A valine on a strand of the TBDR plug domain of BtuB, the vitamin B12 transporter of Vibrio vulnificus, offers its backbone for pairing with a binder's loop. Around it lie hydrophobic side chains and several glutamates.

The target sequence is: VESSVLASISVVTKAEIEQLNVTTALDILKTLPGVEVNSQGGKGQISSIFLRGTSSKHTLVLVDGVKINSATAGGASLGLIPAFAIEQIEVVRGPRAAIYGSDAIGGVIHIKTI

The binder, a 119-residue nanobody, starts as: EVQLVESGGGLVQPGRSLTLSCAASGFTFSIAIMGWYRQAPGKQRELVAAISSLATDYADSVKGRFTISRDNAKNSIYLQMNSLRPEDTALYYCARILKSVFRGKKTYWGQGTQVTVSS

Predicted structure:
Amino acid sequence: VESSVLASISVVTKAEIEQLNVTTALDILKTLPGVEVNSQGGKGQISSIFLRGTSSKHTLVLVDGVKINSATAGGASLGLIPAFAIEQIEVVRGPRAAIYGSDAIGGVIHIKTI
Amino acid sequence: EVQLVESGGGLVQPGRSLTLSCAASGFTFSIAIMGWYRQAPGKQRELVAAISSLATDYADSVKGRFTISRDNAKNSIYLQMNSLRPEDTALYYCARILKSVFRGKKTYWGQGTQVTVSS
């Protein structure tokens, strides 16, 4: 195994986001390996995010350090975040994310804006 | 251009402490994954500690003894090394680690600072 230190962390750079030519954070996340996005109707634009095939567990989503997950639904409104406003997305998978609490059992996604 | 300048290395006795510093420039520091690597004579360079905007992690051999930290205002990372052992003797490199989902890993290195732990 490569170093275990880096195995759980990856980023999507601004240059890569621009090359995807998509309009929202939702669209970016749908392209990422090991990331599944499930949109739930009836709650507007709230989407559930699953990492590495972890079943129904939600992933903690932060924008500039602030949790944006719905308190009741556990998902996040990713369609409201325009792709052009994003500097980087960081993804942390697995047990190292658990320091962020039970909402982060599947991992943490951090969207850093310009 | 990525520039990484390490400092703080030296000769110390076993059991003592040392703090390494790295000043960085040429990239957006606050969102970067940064790390410390070390290379002892005759051995491969190994990652010792890493820090991102969200997480830190350590090699098993240094857990509980070494602490990585960052100061975004100074564009710097640090390595606090406590309870030093002779086997910690190595050239320590500051690194910027780009671990891209789409393009893979690329690592940028400093020149290194020598740490020697000896009586």
């Amino acid at each position: 195994v490569e170093s275990s230190v880096l195995a759980s962390i990856s980023v999507v750079t601004k240059a890569e986001i621009e090359q995807l030519n998509v309009t929202t954070a939702l669209d970016i996340l749908k392209t990422l390996p090991g990331v599944e996005v499930n949109s739930q109707g009836g709650k507007g634009q709230i989407s559930s995010i699953f990492l590495r095939g972890t079943s129904s567990k939600h992933t903690l989503v932060l924008v500039d350090g602030v949790k944006i997950n719905s308190a009741t639904a556990g998902g996040a409104s990713l369609g409201l975040i325009p792709a052009f406003a994003i500097e980087q997305i960081e993804v942390v998978r697995g047990p190292r994310a658990a320091i962020y609490g039970s909402d982060a059992i599947g991992g943490v996604i951090h969207i850093k804006t310009i | 251009e990525v520039q990484l300048v390490e400092s703080g290395g030296g000769l110390v006795q076993p059991g003592r402490s040392l703090t390494l510093s790295c000043a960085a420039s040429g990239f957006t520091f606050s969102i970067a994954i940064m790390g410390w690597y070390r290379q002892a004579p005759g051995k491969q360079r190994e990652l010792v500690a890493a820090i991102s905007s969200l997480a830190t992690d350590y090699a098993d051999s240094v857990k509980g003894r070494f602490t990585i930290s960052r100061d975004n205002a100074k564009n710097s990372i640090y390595l606090q090394m406590n309870s030093l052992r002779p086997e910690d003797t190595a050239l320590y490199y500051c690194a910027r680690i780009l671990k891209s989902v789409f393009r893979g890993k690329k690592t940028y290195w400093g020149q290194g600072t020598q740490v020697t732990v000896s009586s």

Every structure and outcome here is a computed prediction, plausible but never measured. Numbering runs sequentially along each chain, without an antibody scheme.

At the start, the binder's CDR3 pairs its backbone with that valine, target Val11. CDR2 lies against target Glu90 and Tyr100, CDR1 meets target Glu87 and Gln88, and the framework touches target Val5 and Leu6.

Would you say that S52R with L54Y makes a better or a worse binder? A slightly worse one is predicted. In CDR2, Arg52 gives up serine's hydrogen bond to target Glu90 for one to Tyr100, while Tyr54 reaches target Ile99 but loses leucine's packing against Glu90, Val92 and Val108. Either exchange could be responsible, and neither is kept.

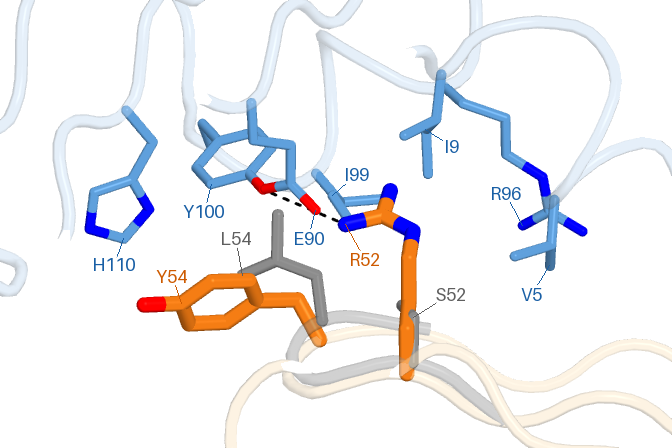
S52R and L54Y near target Glu90 and Tyr100, with the old binder laid onto the new pose, old side chains gray, new ones orange and target residues blue. Each close-up shows one of several predicted models, with close polar atoms joined by dashes; the text counts only contacts that most of the models share.

If we introduce F102K, should the binder improve? No, expect no meaningful change. In CDR3, Phe102 rests against target Val12, Glu16, Leu20 and Leu32, whereas lysine keeps only Glu16. New framework contacts with target Glu2 may offset the lost hydrophobic packing. The starting design stays.

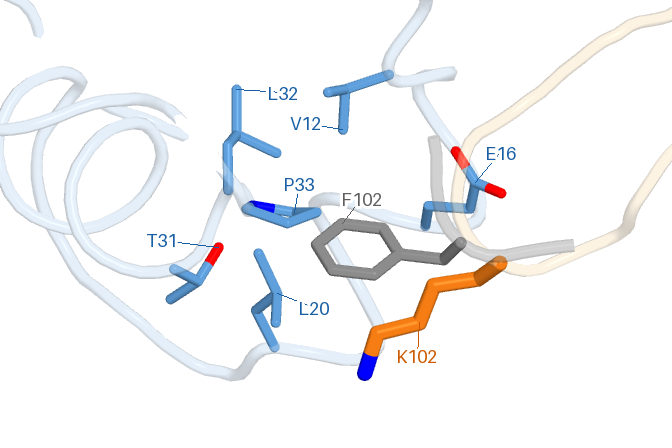
F102K beside target Val12, Glu16, Leu20 and Leu32.

Is it fair to say that the L98I variant outperforms the best design so far? No, its predicted performance is on par, and leucine stays. This CDR3 residue only grazes target Val11 and Thr13, and isoleucine grazes Thr13 alone, so there is probably little for a change of shape to affect.

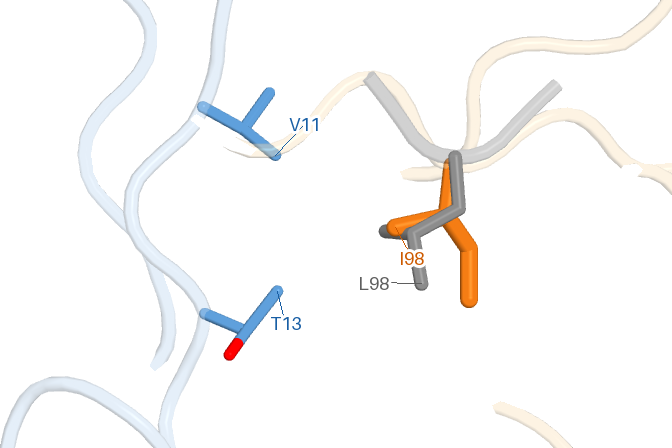
L98I near target Val11 and Thr13.

Would you keep or drop the variant combining L54I and K99R? Either would do, since predicted binding doesn't shift, and it is left behind. In CDR2, Ile54 meets the same target residues as leucine. In CDR3, Arg99 retains lysine's hydrogen bonds to the backbone of target Leu6 and Ile9 and adds one to Ala7, with no net benefit for the pair.

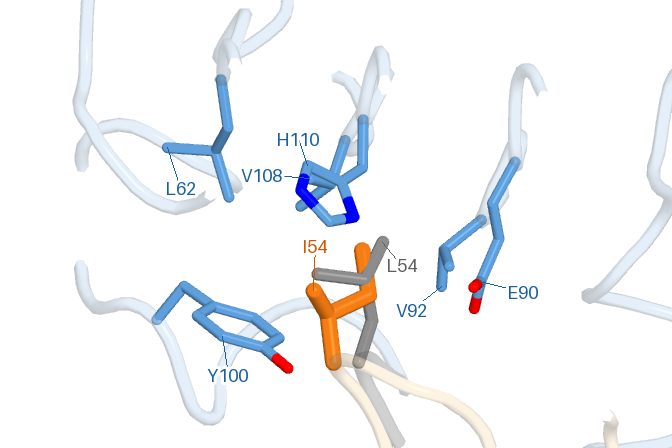
L54I among target Glu90, Val92, Tyr100, Val108 and His110.

Is the variant with A50L and V101L a poorer binder than the best design so far? No, it is modelled as equivalent, and nothing is adopted. Leu50 in CDR2 packs against target Val5 and Leu6, which alanine hardly reaches, but framework Leu47 loses those same partners. Leu101 in CDR3 adds target Ser10 and Leu32 to valine's contacts. Gains and losses may cancel.

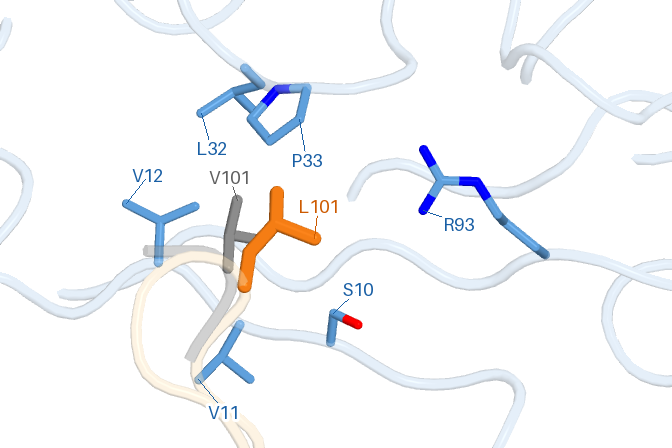
V101L beside target Ser10, Val12, Leu32 and Pro33.

Would I31T with K99W be expected to raise or lower binding? Lower it, most likely, so both are dropped. Thr31 in CDR1 loses isoleucine's packing against target Glu87. Trp99 keeps the backbone pairing with target Val11 but loses the hydrogen bonds to Leu6 and Ile9. A rigid ring may be a poor substitute for lysine's flexible donor, though either edit could carry the cost.

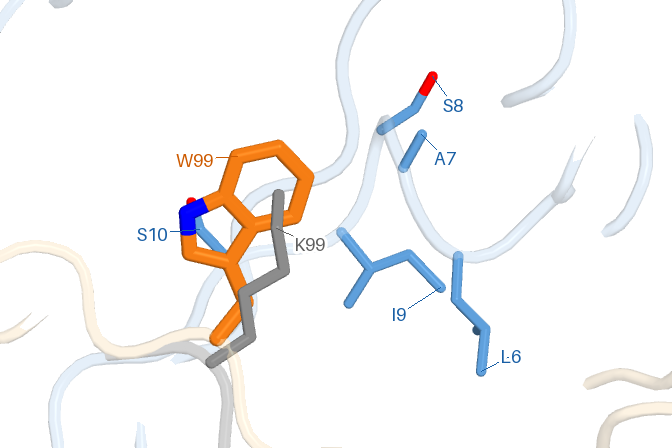
K99W along target Leu6 through Ser10.

Do I97T and S100M together make this a better or a worse binder? A worse one, by prediction, and neither stays. Both sit in CDR3. Thr97 still touches target Leu6, with less hydrophobic surface to offer. Met100 lies against target Thr13 and Glu16 but loses serine's hydrogen bond to Glu16. Either change could plausibly hurt.

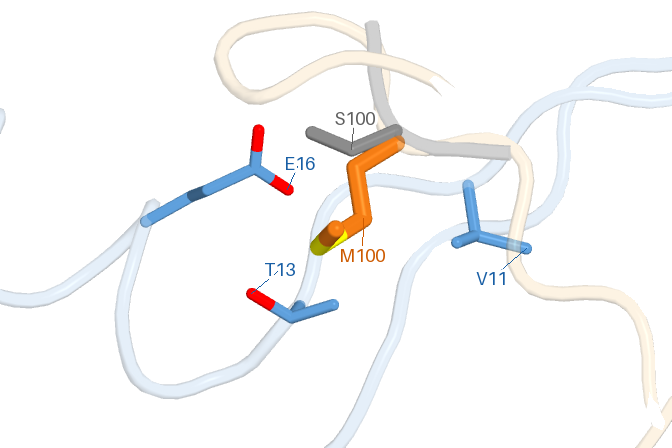
S100M near target Thr13 and Glu16.

Should we expect improvement from Y58W with S100Y? No, expect a decline, leaving the starting design in place. Trp58 in CDR2 meets target Arg96, where tyrosine only skims Val5. The binder's new Tyr100, like methionine before it, trades the hydrogen bond to target Glu16 for packing. That repetition suggests the small serine donor matters, although neither variant isolates it.

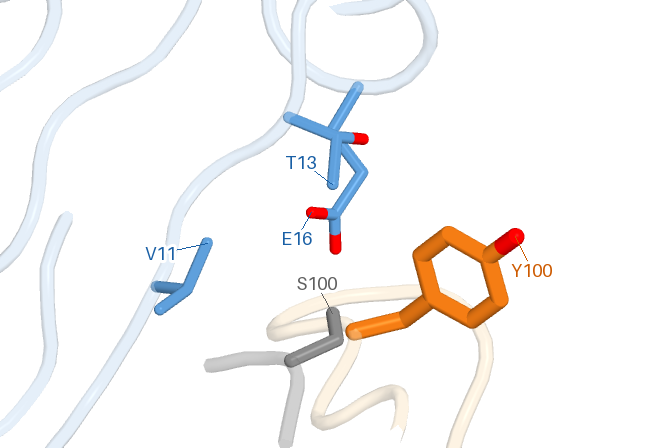
Binder edit S100Y beside target Val11, Thr13 and Glu16.

Can we say that L54V outperforms the best design so far? Yes, it is predicted to bind better, and it is carried forward. Val54 keeps the backbone hydrogen bond to target Tyr100 and the packing against Tyr100 and His110, while giving up Glu90, Val92 and Val108. Fewer contacts do not explain a gain; perhaps the shorter side chain lets CDR2 settle more comfortably.

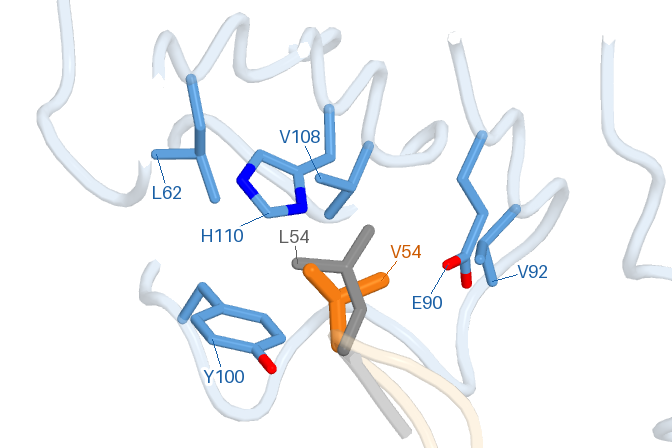
L54V among target Glu90, Val92, Tyr100 and His110.

Is V101I with T107R a variant to keep or to drop? It makes no difference to predicted binding, and the design stays as it is. Ile101 exchanges packing against target Val12 for Ser10, Val11 and Leu32, while its binder neighbour Phe102 loses target Leu20. Position 107, also in CDR3, has no lasting target contact as either threonine or arginine.

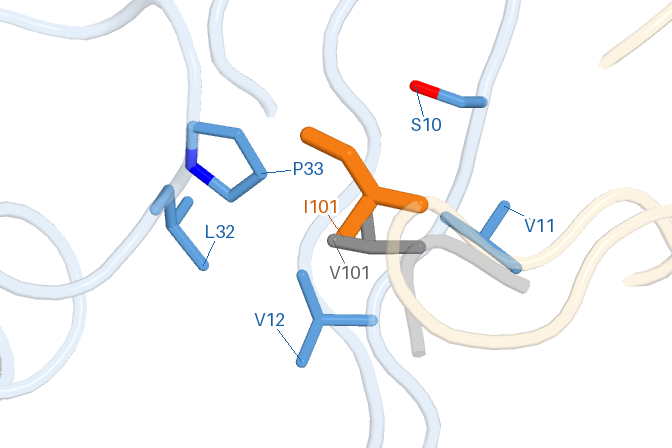
V101I near target Ser10, Val11, Leu32 and Pro33.

Is the I31D variant a poorer binder than the best design so far? Yes, it is predicted to be poorer, and isoleucine stays. Ile31 lies against target Glu87, Gln88 and Lys112. Aspartate holds on to Gln88 but brings a negative charge close to Glu87, so repulsion and lost packing are the likely causes.

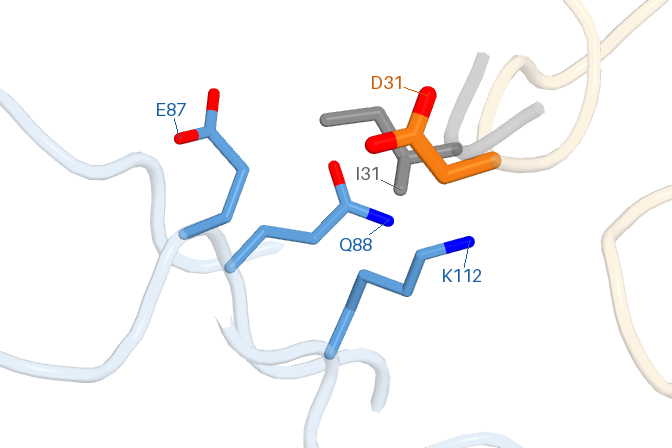
I31D beside target Glu87, Gln88 and Lys112.

Relative to the best design so far, would S53T with V101I raise or lower binding? It is expected to raise it slightly, and both edits are carried forward. Thr53 in CDR2 preserves serine's hydrogen bonds to target Glu90 and His110. Ile101 leaves target Val12 and gains Ser10 and Leu32. Better filling of that patch may help, but V101I brings no gain alongside T107R, so the credit stays with the pair.

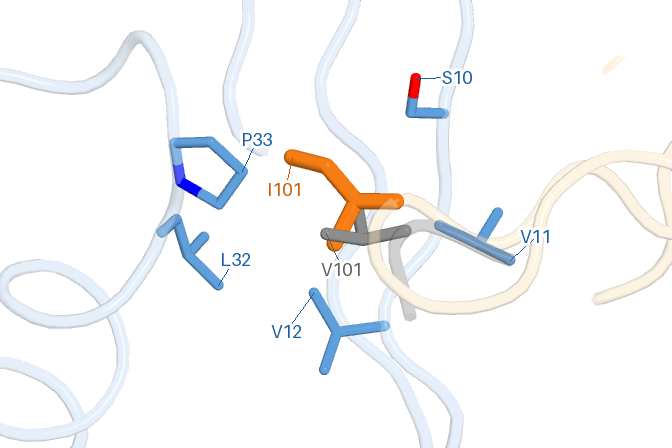
V101I among target Ser10, Val12, Leu32 and Pro33.

How would you assess K105I, as a better binder or a worse one? Neither, as it remains comparable in the prediction, and lysine stays. In the current design this CDR3 position only brushes target Leu6 with either side chain, which probably explains why removing its charge matters so little.

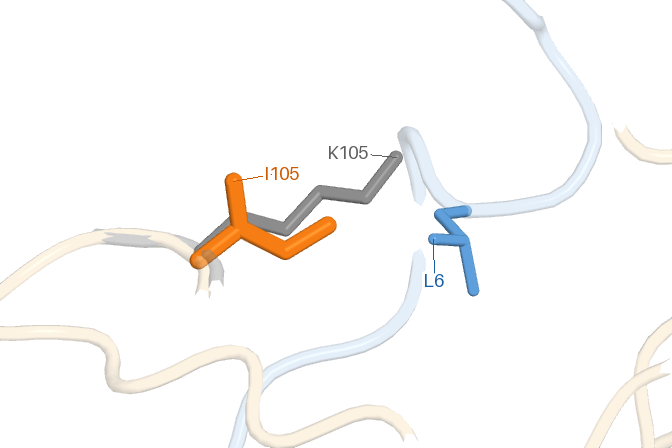
K105I near target Leu6.

If we make I101V and R103S, should binding improve? No, expect little change, so neither is adopted. Val101 regains target Val12 and loses Leu32. Further along CDR3, Ser103 replaces arginine's salt bridge to target Glu16 with hydrogen bonds, suggesting that a neutral donor can serve here too.

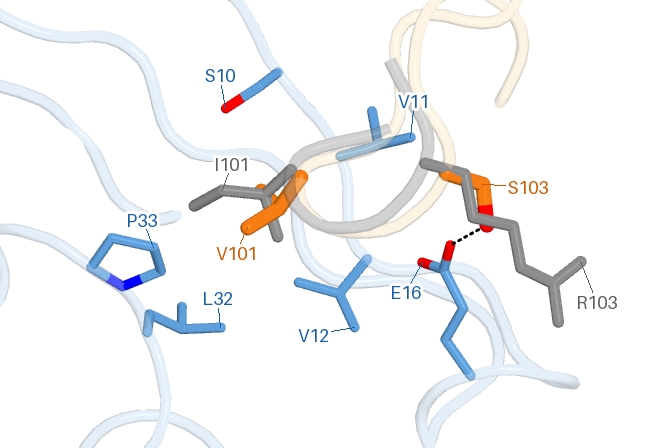
I101V and R103S with target Val12, Glu16, Leu32 and Pro33.

Is it true that A55F with K99R outperforms the best design so far? No, it is predicted to fall slightly short and is set aside. Ala55 in CDR2 touches only target Val92, whereas phenylalanine also spreads over Val5, Arg96, Ala97, Ile99 and Tyr100. Arg99 adds packing against target Ala7 and Ile9. Yet binder Leu47, Ser52 and Asp57 lose contacts, so the added bulk may disturb the surrounding fit.

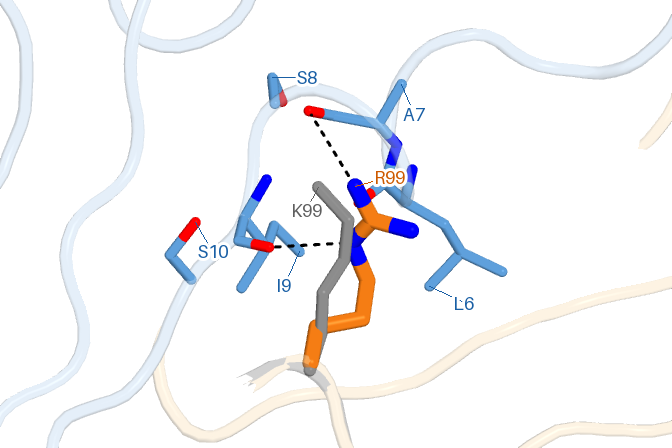
K99R beside target Leu6, Ala7 and Ile9.

Would you keep or drop K99R on its own? Drop it, because predicted binding suffers. Arginine makes the same hydrogen bonds to the target backbone as lysine and adds a salt bridge to target Glu2, but binder Ile31, Ile33 and Leu47 each lose some packing. A shifted pose may be the price, and the even result alongside L54I suggests that it depends on context.

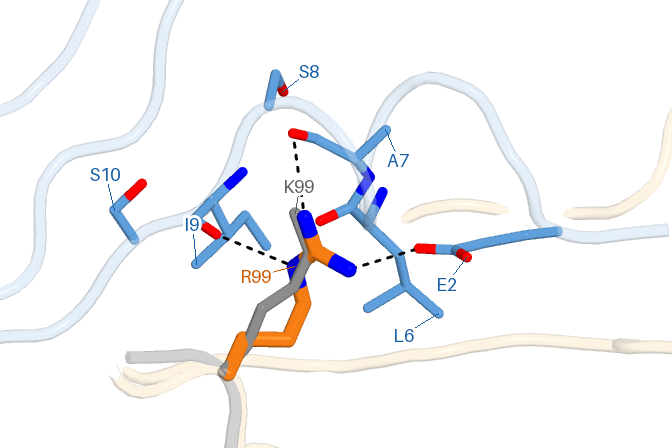
K99R with target Glu2, Leu6, Ala7 and Ile9.

Is the F102L variant a poorer binder than the best design so far? No, it is modelled as equivalent, and phenylalanine stays. Leu102 keeps the contact with target Glu16 but no longer reaches Val12, Leu20 or Leu32. Lysine gives up the same partners at no predicted cost, so the ring's hydrophobic packing is probably less important than it looks.

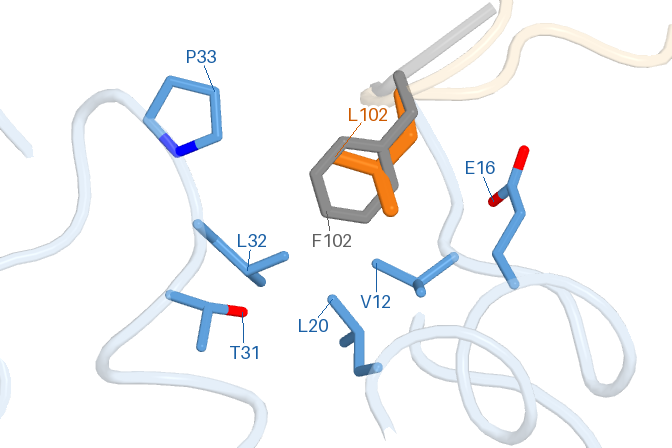
F102L beside target Val12, Glu16, Leu20 and Leu32.

Would T53S with A55G be expected to raise or lower binding? Raise it, most likely, and both edits are carried forward. Ser53 retains just a side-chain hydrogen bond to target Glu90, and Gly55 gives up alanine's contact with target Val92. Between them, Val54 gains packing against target Ile9 and a backbone hydrogen bond to Arg96. Smaller residues and glycine's flexibility may let CDR2 reseat, though the two edits cannot be separated.

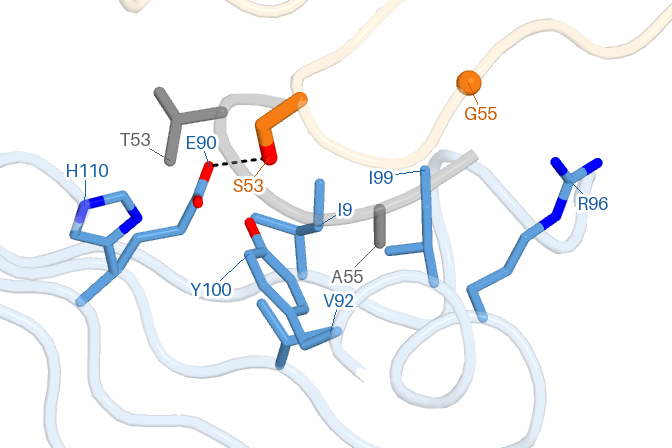
T53S and A55G near target Ile9, Glu90, Val92 and Arg96.

Do V54Y and T56E turn this into a better or a worse binder? A worse one is predicted, and neither is kept. Tyr54 adds hydrogen bonds to target Glu90 and His110, but binder Ser53 loses its own bond to Glu90. Glu56 keeps threonine's backbone hydrogen bond to target Arg96. The ring may crowd CDR2, although the added charge could also contribute.

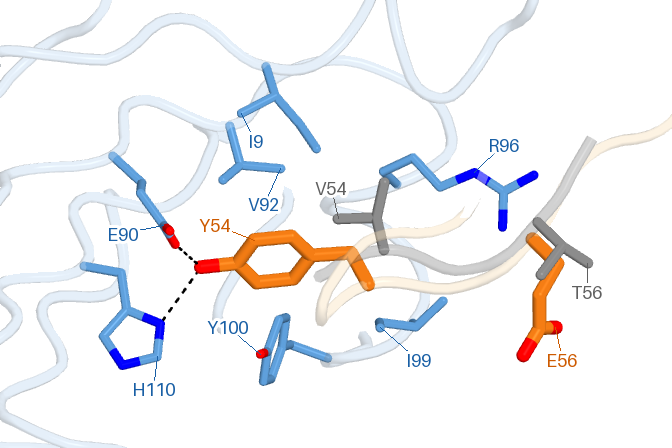
V54Y and T56E near target Glu90, Arg96, Tyr100 and His110.

The best design overall comes from the T53S and A55G variant and is predicted to bind far better than the start. With serine restored at position 53, its net edits are L54V, A55G and V101I.

Its sequence is: EVQLVESGGGLVQPGRSLTLSCAASGFTFSIAIMGWYRQAPGKQRELVAAISSVGTDYADSVKGRFTISRDNAKNSIYLQMNSLRPEDTALYYCARILKSIFRGKKTYWGQGTQVTVSS

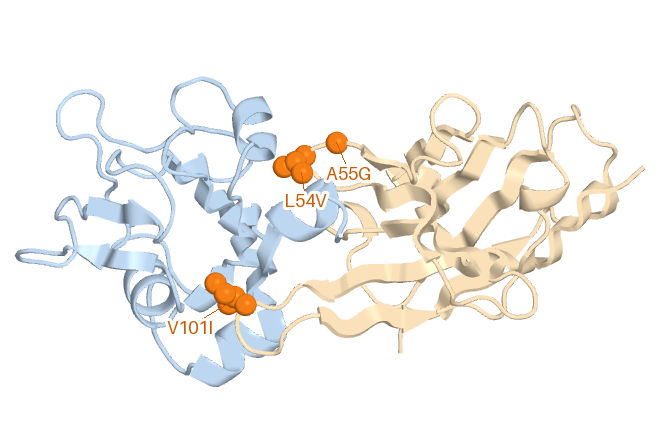
The whole final complex, with the target pale blue, the binder pale orange and side chains that differ from the start as orange spheres.

What, then, does this target want from a binder? The predictions favor a CDR3 that pairs with the backbone of target Val11 through binder positions 99 and 101. Lysine suits 99, where it donates hydrogen bonds to the backbone of target Leu6 and Ile9. A branched hydrophobic residue suits 101 beside target Pro33, and serine appears to suit 100 opposite target Glu16. Binder positions 98, 102, 103 and 105 tolerate the substitutions tried.

In CDR2 the predictions favor compact residues: Ser53 bonding to target Glu90, Val54 against target Ile9, Val92, Arg96 and Ile99, and glycine at 55. Binder Asp57 supplies a salt bridge to target Arg96, though no variant tests it. In CDR1, isoleucine suits position 31 against target Gln88 and Lys112.

The predictions disfavor a negative charge at binder position 31 and arginine at 99. On the weaker evidence of paired edits, they also disfavor aromatic rings at 54, 55 and 99 and large side chains at 100. On this surface, a compact fit that preserves the backbone pairing is predicted to serve better than extra contacts won through bulk.